Q: The target is the molybdopterin synthase catalytic subunit from Campylobacterales.

Target sequence: MLKIIQGALDTRELLKAYQEEACAKNFGAFCVFVGIVRKEDNIQGLSFDIYEALLKTWFEKWHHKAKDLGVVLKMAHSLGDVLIGQSSFLCVSMGKNRKNALELYENFIEDFKHNAPIWKYDLIHNKRIYAKERSHPLKGSGLLA

Starting minibinder sequence: MKSSLKAKIYIFDLPDPNSPEGKREFAQLMDEFEKLIEEAAEDGDDDDDDGQIYFVILIFFNQ

Computed backbone of the complex, before any changes:
Amino acid sequence: MLKIIQGALDTRELLKAYQEEACAKNFGAFCVFVGIVRKEDNIQGLSFDIYEALLKTWFEKWHHKAKDLGVVLKMAHSLGDVLIGQSSFLCVSMGKNRKNALELYENFIEDFKHNAPIWKYDLIHNKRIYAKERSHPLKGSGLLA
Amino acid sequence: MKSSLKAKIYIFDLPDPNSPEGKREFAQLMDEFEKLIEEAAEDGDDDDDDGQIYFVILIFFNQ
């Protein structure tokens, strides 16, 4: 299940729902990955753009791989503004087989980091600014706020 | 993956998630999760390529 949520994630609410499923299915592993906006001087937070159709297609590929291994894969990502200290990304890999859940989890996160169609901007004075001077340039990351 | 991704990693071994103890400990861990987020957000020791701090929480159940 992929959720694209306007603004910061309610990680407690999301994890509660996933916990209930893990208990109901008597899973042996529950692997959580959370991304949180880092505290930095001179910014309020980050802002995210998402190519939703591509992200959904990318996630469904992983969701099907997970299912073939008996693993349930959940993901939520923020769209728009997320303030310092708030959560912007959450995923859970859970299943009966510990090795399968963990291995899928590691590969999924690596692929997310490199291939997810998600763009990040600094949020400064309520405006989105691409901070090219403060980070390494990435291919296709030249979008302006 | 963990060496290339600067993340705080927490590993828990919990009782059966359908036992009374397992349900309590799993719920307690989920409630404590917000404190872990707050502590890590204050730390500043993270992957600076994308402006985020990452947590890995691995929970394994005895069944």
């Amino acid at each position: 299940m992929l959720k694209i949520i306007q603004g910061a994630l309610d990680t407690r609410e999301l994890l509660k729902a996933y916990q209930e499923e893990a208990c109901a299915k008597n899973f042996g592993a529950f692997c959580v990955f959370v991304g949180i906006v880092r505290k930095e001087d001179n910014i309020q937070g980050l802002s995210f753009d998402i190519y939703e159709a591509l992200l959904k297609t990318w996630f469904e590929k992983w969701h099907h791989k997970a299912k073939d291994l008996g693993v349930v894969l959940k993901m939520a990502h923020s769209l728009g503004d997320v303030l310092i200290g708030q959560s912007s990304f959450l995923c859970v890999s859970m299943g009966k087989n510990r090795k399968n859940a963990l291995e899928l989890y590691e590969n999924f996160i690596e692929d997310f980091k490199h291939n997810a169609p998600i763009w990040k901007y600094d949020l400064i004075h309520n405006k989105r600014i691409y901070a090219k001077e403060r980070s390494h340039p990435l291919k296709g990351s030249g979008l302006l706020a | 993956m963990k060496s290339s991704l600067k993340a705080k990693i927490y590993i828990f071994d919990l009782p059966d998630p359908n036992s009374p103890e397992g349900k309590r400990e799993f719920a307690q861990l989920m409630d404590e999760f917000e404190k872990l987020i707050e502590e890590a957000a204050e730390d500043g020791d993270d992957d600076d390529d994308d402006g985020q701090i990452y947590f890995v929480i691995l929970i394994f159940f005895n069944q």

A: All structures and changes in binding here are computed predictions, with no measurement to confirm them.

Q: What does Gln52Gly/Phe60Met do to the binder?

A: Both sit in its second strand. Gln52 touches target Ile36 and Phe48 and hydrogen-bonds to Ser88, while Phe60 rests against target Ala29 and Arg98. Computed binding goes down sharply, and no reliable bound arrangement emerges. Glycine may loosen the strand, but either mutation could be responsible.

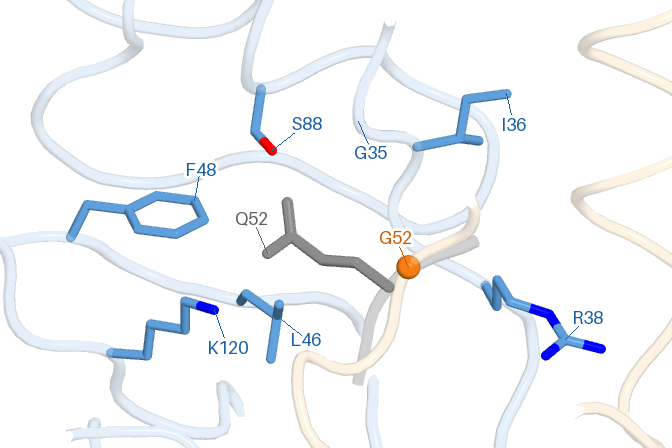
Gln52Gly near target Ile36, Phe48 and Ser88, with the old side chain gray, the new one orange and target residues blue. Each close-up shows one of several predicted models, with close polar atoms joined by dashes; the text counts only contacts that most of the models share.

Q: What about Leu5Asn/Ile59Lys?

A: Loop residue Leu5 contacts target Phe33 and Lys113. Strand residue Ile59 meets target Phe30 through both backbone and side chain. The pair is predicted to diminish binding greatly, and the binder cannot be placed with confidence. Making two hydrophobic contact residues polar is the likely cause.

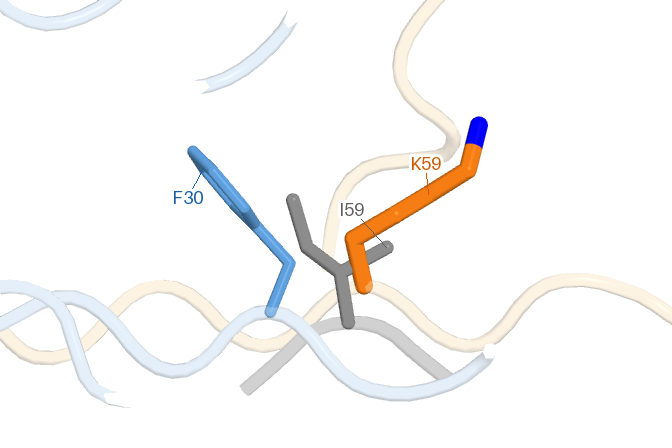
Ile59Lys beside target Phe30.

Q: And Phe60His alone?

A: This replaces the ring lying against target Ala29 and Arg98, and computed binding goes down. Histidine keeps the Arg98 contact but loses Ala29, suggesting that the site prefers a larger, less polar ring.

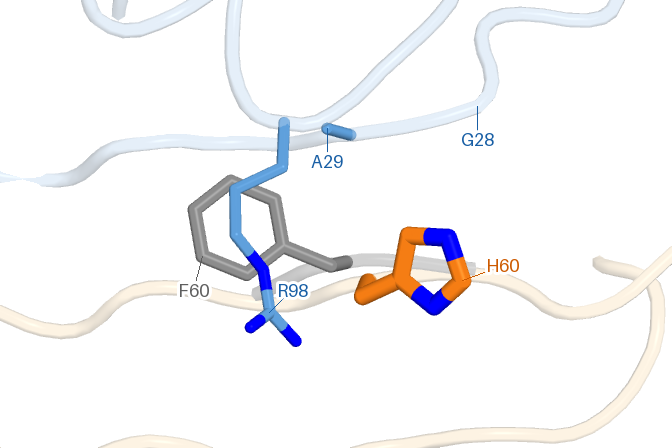
Phe60His with target Gly28, Ala29 and Arg98.

Q: How does Phe61Leu/Gln63Asn fare?

A: Phe61 pairs its backbone with target Gly28 and covers Gly28, Ala29 and Phe30. Terminal Gln63 hydrogen-bonds to target Asn26 and Phe27. Computed binding goes far down. Leucine keeps the pairing but trades Ala29 and Phe30 for target Ala22, Cys23 and Phe27, while the shorter asparagine only grazes Gly28. Both may loosen this end of the strand.

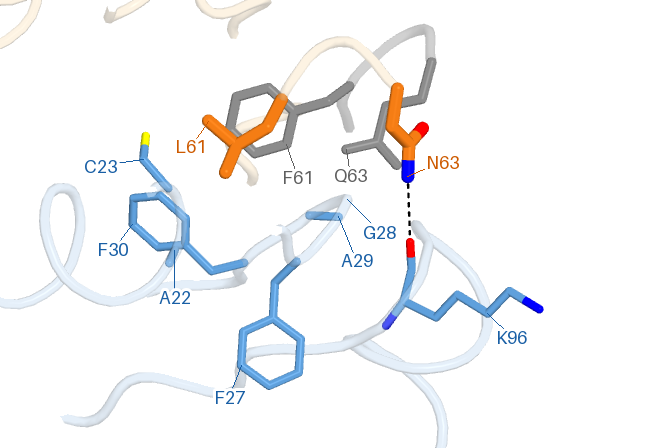
Phe61Leu/Gln63Asn near target Ala22, Cys23 and Phe27 through Phe30.

Q: What happens with Ala7Tyr?

A: Ala7, in a binder loop, has no lasting contact with the target. Predicted binding stays about the same, so the mutation is not kept. Tyrosine reaches target Phe33 as binder Leu5 loses it, perhaps just exchanging one contact for another.

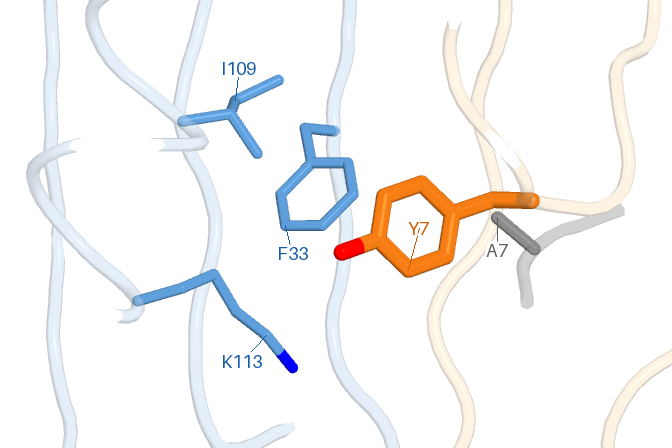
Ala7Tyr with target Phe33, Ile109 and Lys113.

Q: And Ile37Met/Ile53His?

A: Ile37, in the binder's helix, touches target Ile36. Strand residue Ile53 pairs with that residue's backbone and leans on target Arg38. Computed binding is essentially unchanged, and the parent sequence stays. Methionine adds target Val34, while histidine preserves isoleucine's contacts, so both positions appear to have some tolerance.

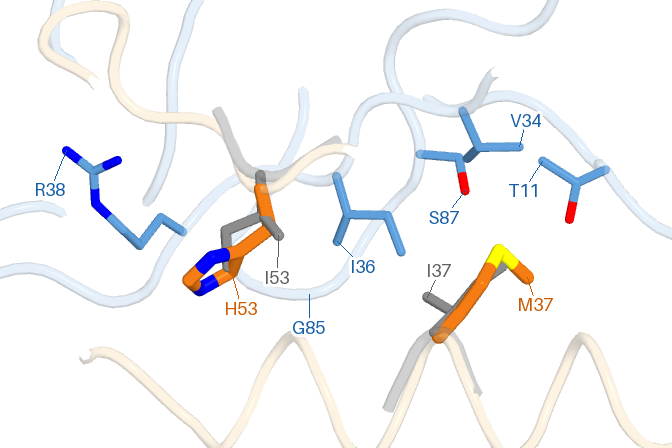
Ile37Met/Ile53His near target Val34, Ile36 and Arg38.

Q: What does Gly51Asn do?

A: Gly51, just before the second strand, makes a backbone hydrogen bond with target Arg38. The mutation is predicted to diminish binding. Asparagine keeps that bond, touches target Glu40, Leu46 and Arg134, and hydrogen-bonds to Asp122. These gains do not explain the result; the loop may need glycine's flexibility.

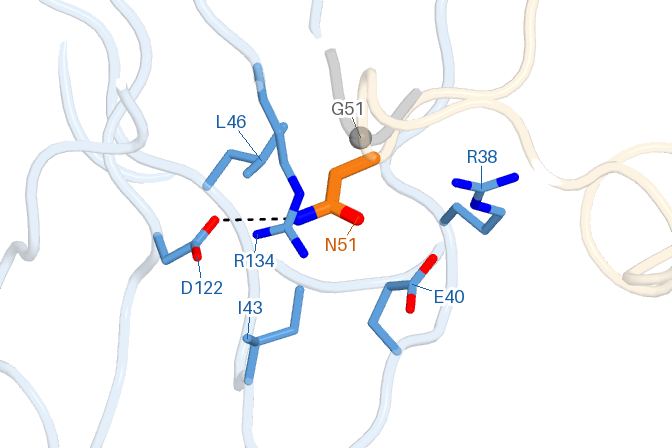
Gly51Asn among target Arg38, Glu40, Leu46, Asp122 and Arg134.

Q: How about Ile59Phe?

A: Ile59 pairs with target Phe30 and nestles against it. With phenylalanine, computed binding goes down, although both interactions survive and the ring also reaches target Val32. Isoleucine's compact, beta-branched shape may suit this strand position better.

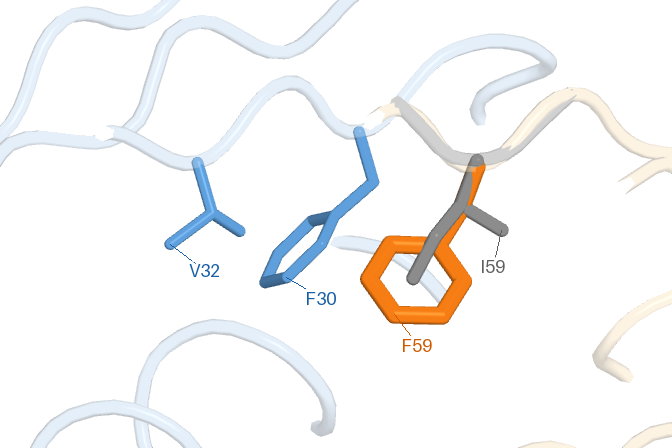
Ile59Phe beside target Phe30 and Val32.

Q: And the design with Asp48Phe/Ile59Leu?

A: Loop residue Asp48 has no consistent target partner, while Ile59 has target Phe30. This design is predicted to diminish binding. The new phenylalanine's backbone hydrogen-bonds to target Arg38, and leucine retains Phe30, so these contacts offer no explanation. Losing beta branching could matter, but that mutation is not tested alone.

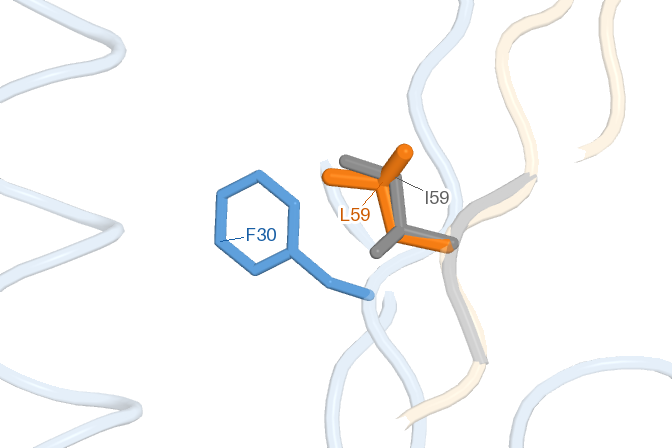
Ile59Leu beside target Phe30.

Q: What comes of Asn18Trp?

A: From a binder loop, Asn18 hydrogen-bonds to target Asn26 and the backbone of Cys23. Computed binding goes down steeply. Tryptophan keeps the Asn26 bond, loses the other, and spreads over target Gln19, Ala22, Cys23 and Asn26. Its bulk may be awkward here, though the contacts leave the cause unclear.

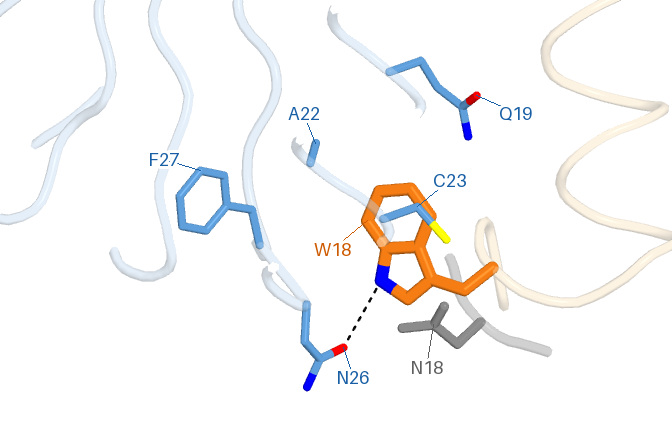
Asn18Trp with target Gln19, Ala22, Cys23 and Asn26.

Q: What about Met1Arg/Gly51Asn?

A: The binder's Met1 touches target Glu106, and Gly51 bonds to the backbone of target Arg38. Computed binding goes down. Arginine finds no stable partner, while asparagine again adds target Glu40, Leu46 and Asp122. Gly51Asn is unfavorable alone, so it may account for the drop.

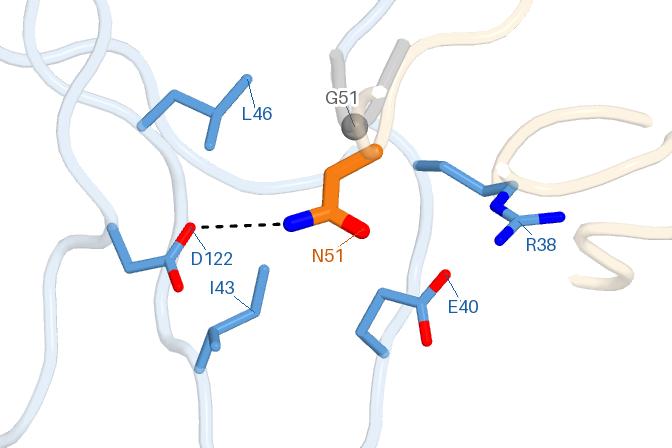
Gly51Asn near target Arg38, Glu40, Leu46 and Asp122.

Q: How does Ile57Met fare?

A: Ile57, midway along the second strand, pairs its backbone with target Val32. The mutation is predicted to boost binding, and this design becomes the parent sequence. Methionine keeps the pairing and adds no contact itself. Elsewhere, binder Pro17 and Asn18 settle against target Asn26, and binder Ala41 against target Gly85, while Asn18 loses its Cys23 bond. The benefit may come indirectly, from a small adjustment in fit.

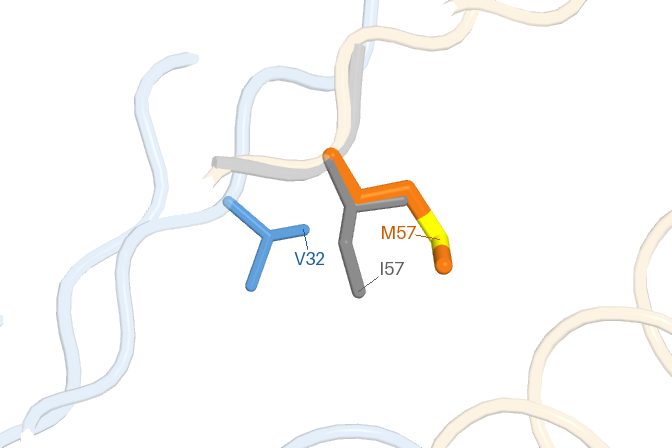
Ile57Met beside target Val32.

Q: What does Leu58Phe/Phe61Asn do on that background?

A: Leu58 sits against target Cys31, Leu102 and Tyr105, and Phe61 covers target Gly28 through Phe30. Computed binding goes down greatly. The new Phe58 keeps leucine's partners. Asn61 retains the backbone bonds and adds a hydrogen bond to target Phe27, but loses Ala29 and Phe30. That lost packing is a plausible cause, though crowding at position 58 could contribute.

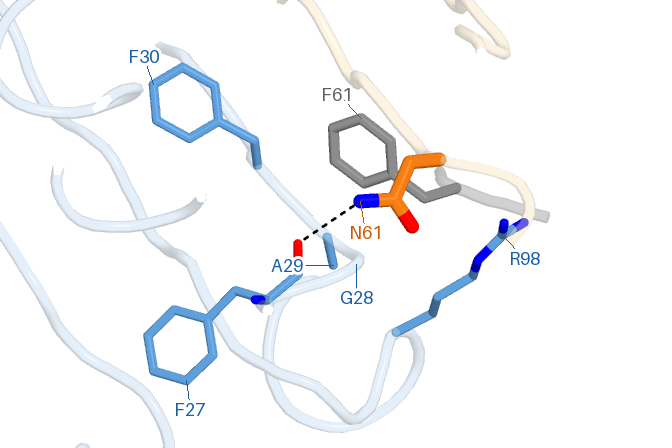
Phe61Asn with target Phe27 through Phe30 and Arg98.

Q: And Tyr54Glu/Phe60Val?

A: Strand residue Tyr54 lies over target Phe33 and Gly35 and hydrogen-bonds to Lys113; Phe60 contacts target Ala29 and Arg98. Together the mutations are predicted to diminish binding sharply. Glutamate touches target Phe33 and Phe89 and forms a salt bridge with Lys113, while valine hardly reaches its neighbors. The charge pair probably cannot make up for two lost aromatic rings.

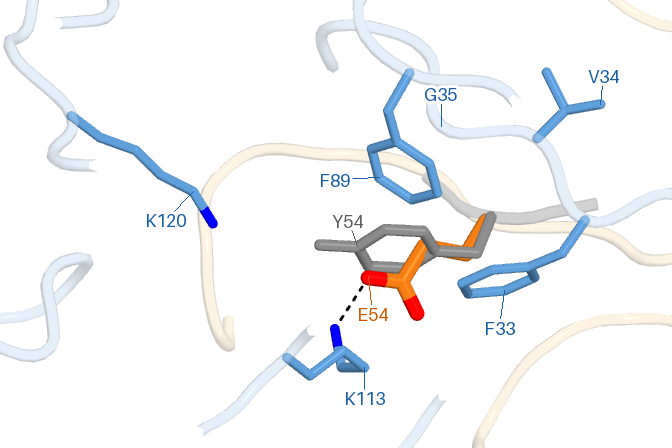
Tyr54Glu near target Phe33, Gly35, Phe89 and Lys113.

Q: What happens with Pro17Ile/Ile37Met?

A: Loop residue Pro17 touches target Cys23 and Asn26, and Ile37 now touches target Val34 and Ile36. Computed binding goes up, and both mutations join the parent sequence. Ile17 adds target Ala22 and Phe27, while Met37 adds target Thr11. Broader hydrophobic packing likely helps. Ile37Met appeared earlier in a neutral pair, but neither mutation is isolated.

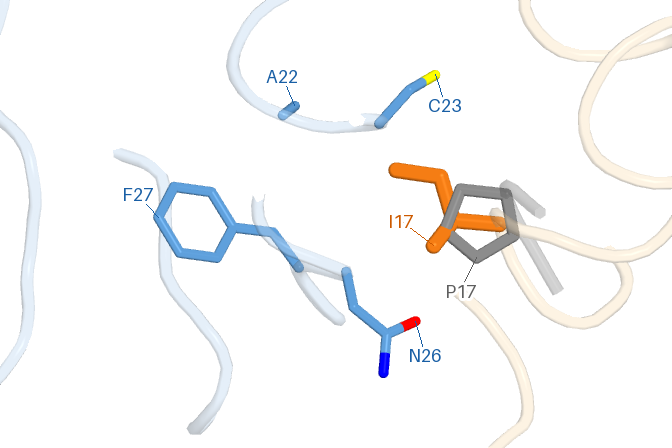
Pro17Ile with target Ala22, Cys23, Asn26 and Phe27.

Q: How about Phe55Trp?

A: Strand residue Phe55 pairs with target Val34 and rests against it. Computed binding goes far down. Tryptophan contacts target Phe33, Val34, Gly35, Phe89 and Phe112, but the backbone bond disappears and the binder shifts, taking its Ile17 away from target Ala22, Asn26 and Phe27. The larger ring probably cannot fit the original arrangement.

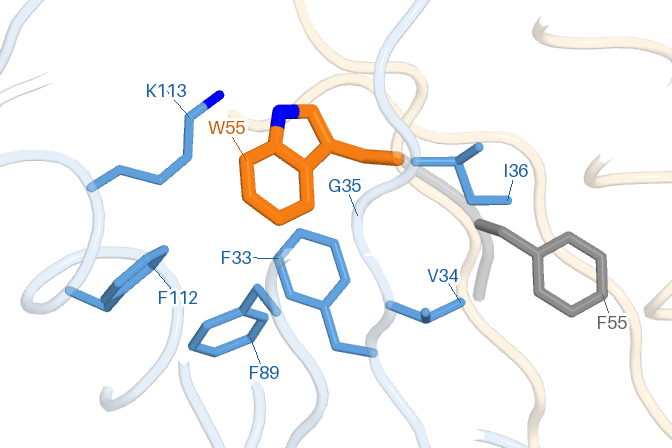
Phe55Trp among target Phe33, Val34, Gly35, Phe89 and Phe112.

Q: Which design is best overall?

A: The one carrying Pro17Ile/Ile37Met/Ile57Met, a combination predicted to boost binding greatly over the start, with a confidently modelled interface.

Final sequence: MKSSLKAKIYIFDLPDINSPEGKREFAQLMDEFEKLMEEAAEDGDDDDDDGQIYFVMLIFFNQ

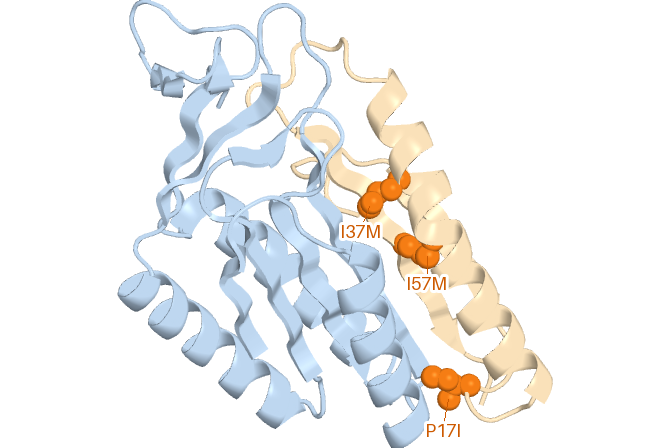
The final complex, with the target pale blue, the binder pale orange and the Pro17Ile/Ile37Met/Ile57Met side chains as orange spheres.

Q: What does this target want from a binder?

A: The predictions favor a strand running along the target's own, with binder residues 51, 53, 55, 57, 59 and 61 making backbone hydrogen bonds to target Arg38, Ile36, Val34, Val32, Phe30 and Gly28, respectively. Along it, they favor glycine at 51, phenylalanine at 55 and 60, flexible methionine at 57 and beta-branched isoleucine at 59. Paired mutations suggest, less firmly, keeping polar Gln52 and aromatic Tyr54 and Phe61.

Beside the strand, the binder's helix supplies a hydrophobic face of Phe26, Met30, Phe33 and Met37, and its Ile17 covers the target patch around Ala22 and Phe27. The predictions argue against tryptophan at binder positions 18 and 55, asparagine at 51, and small or polar replacements for the rings at 54, 60 and 61. Extra contacts alone often fail to boost computed binding; the favored changes are moderately sized hydrophobic side chains that leave the strand pairing intact.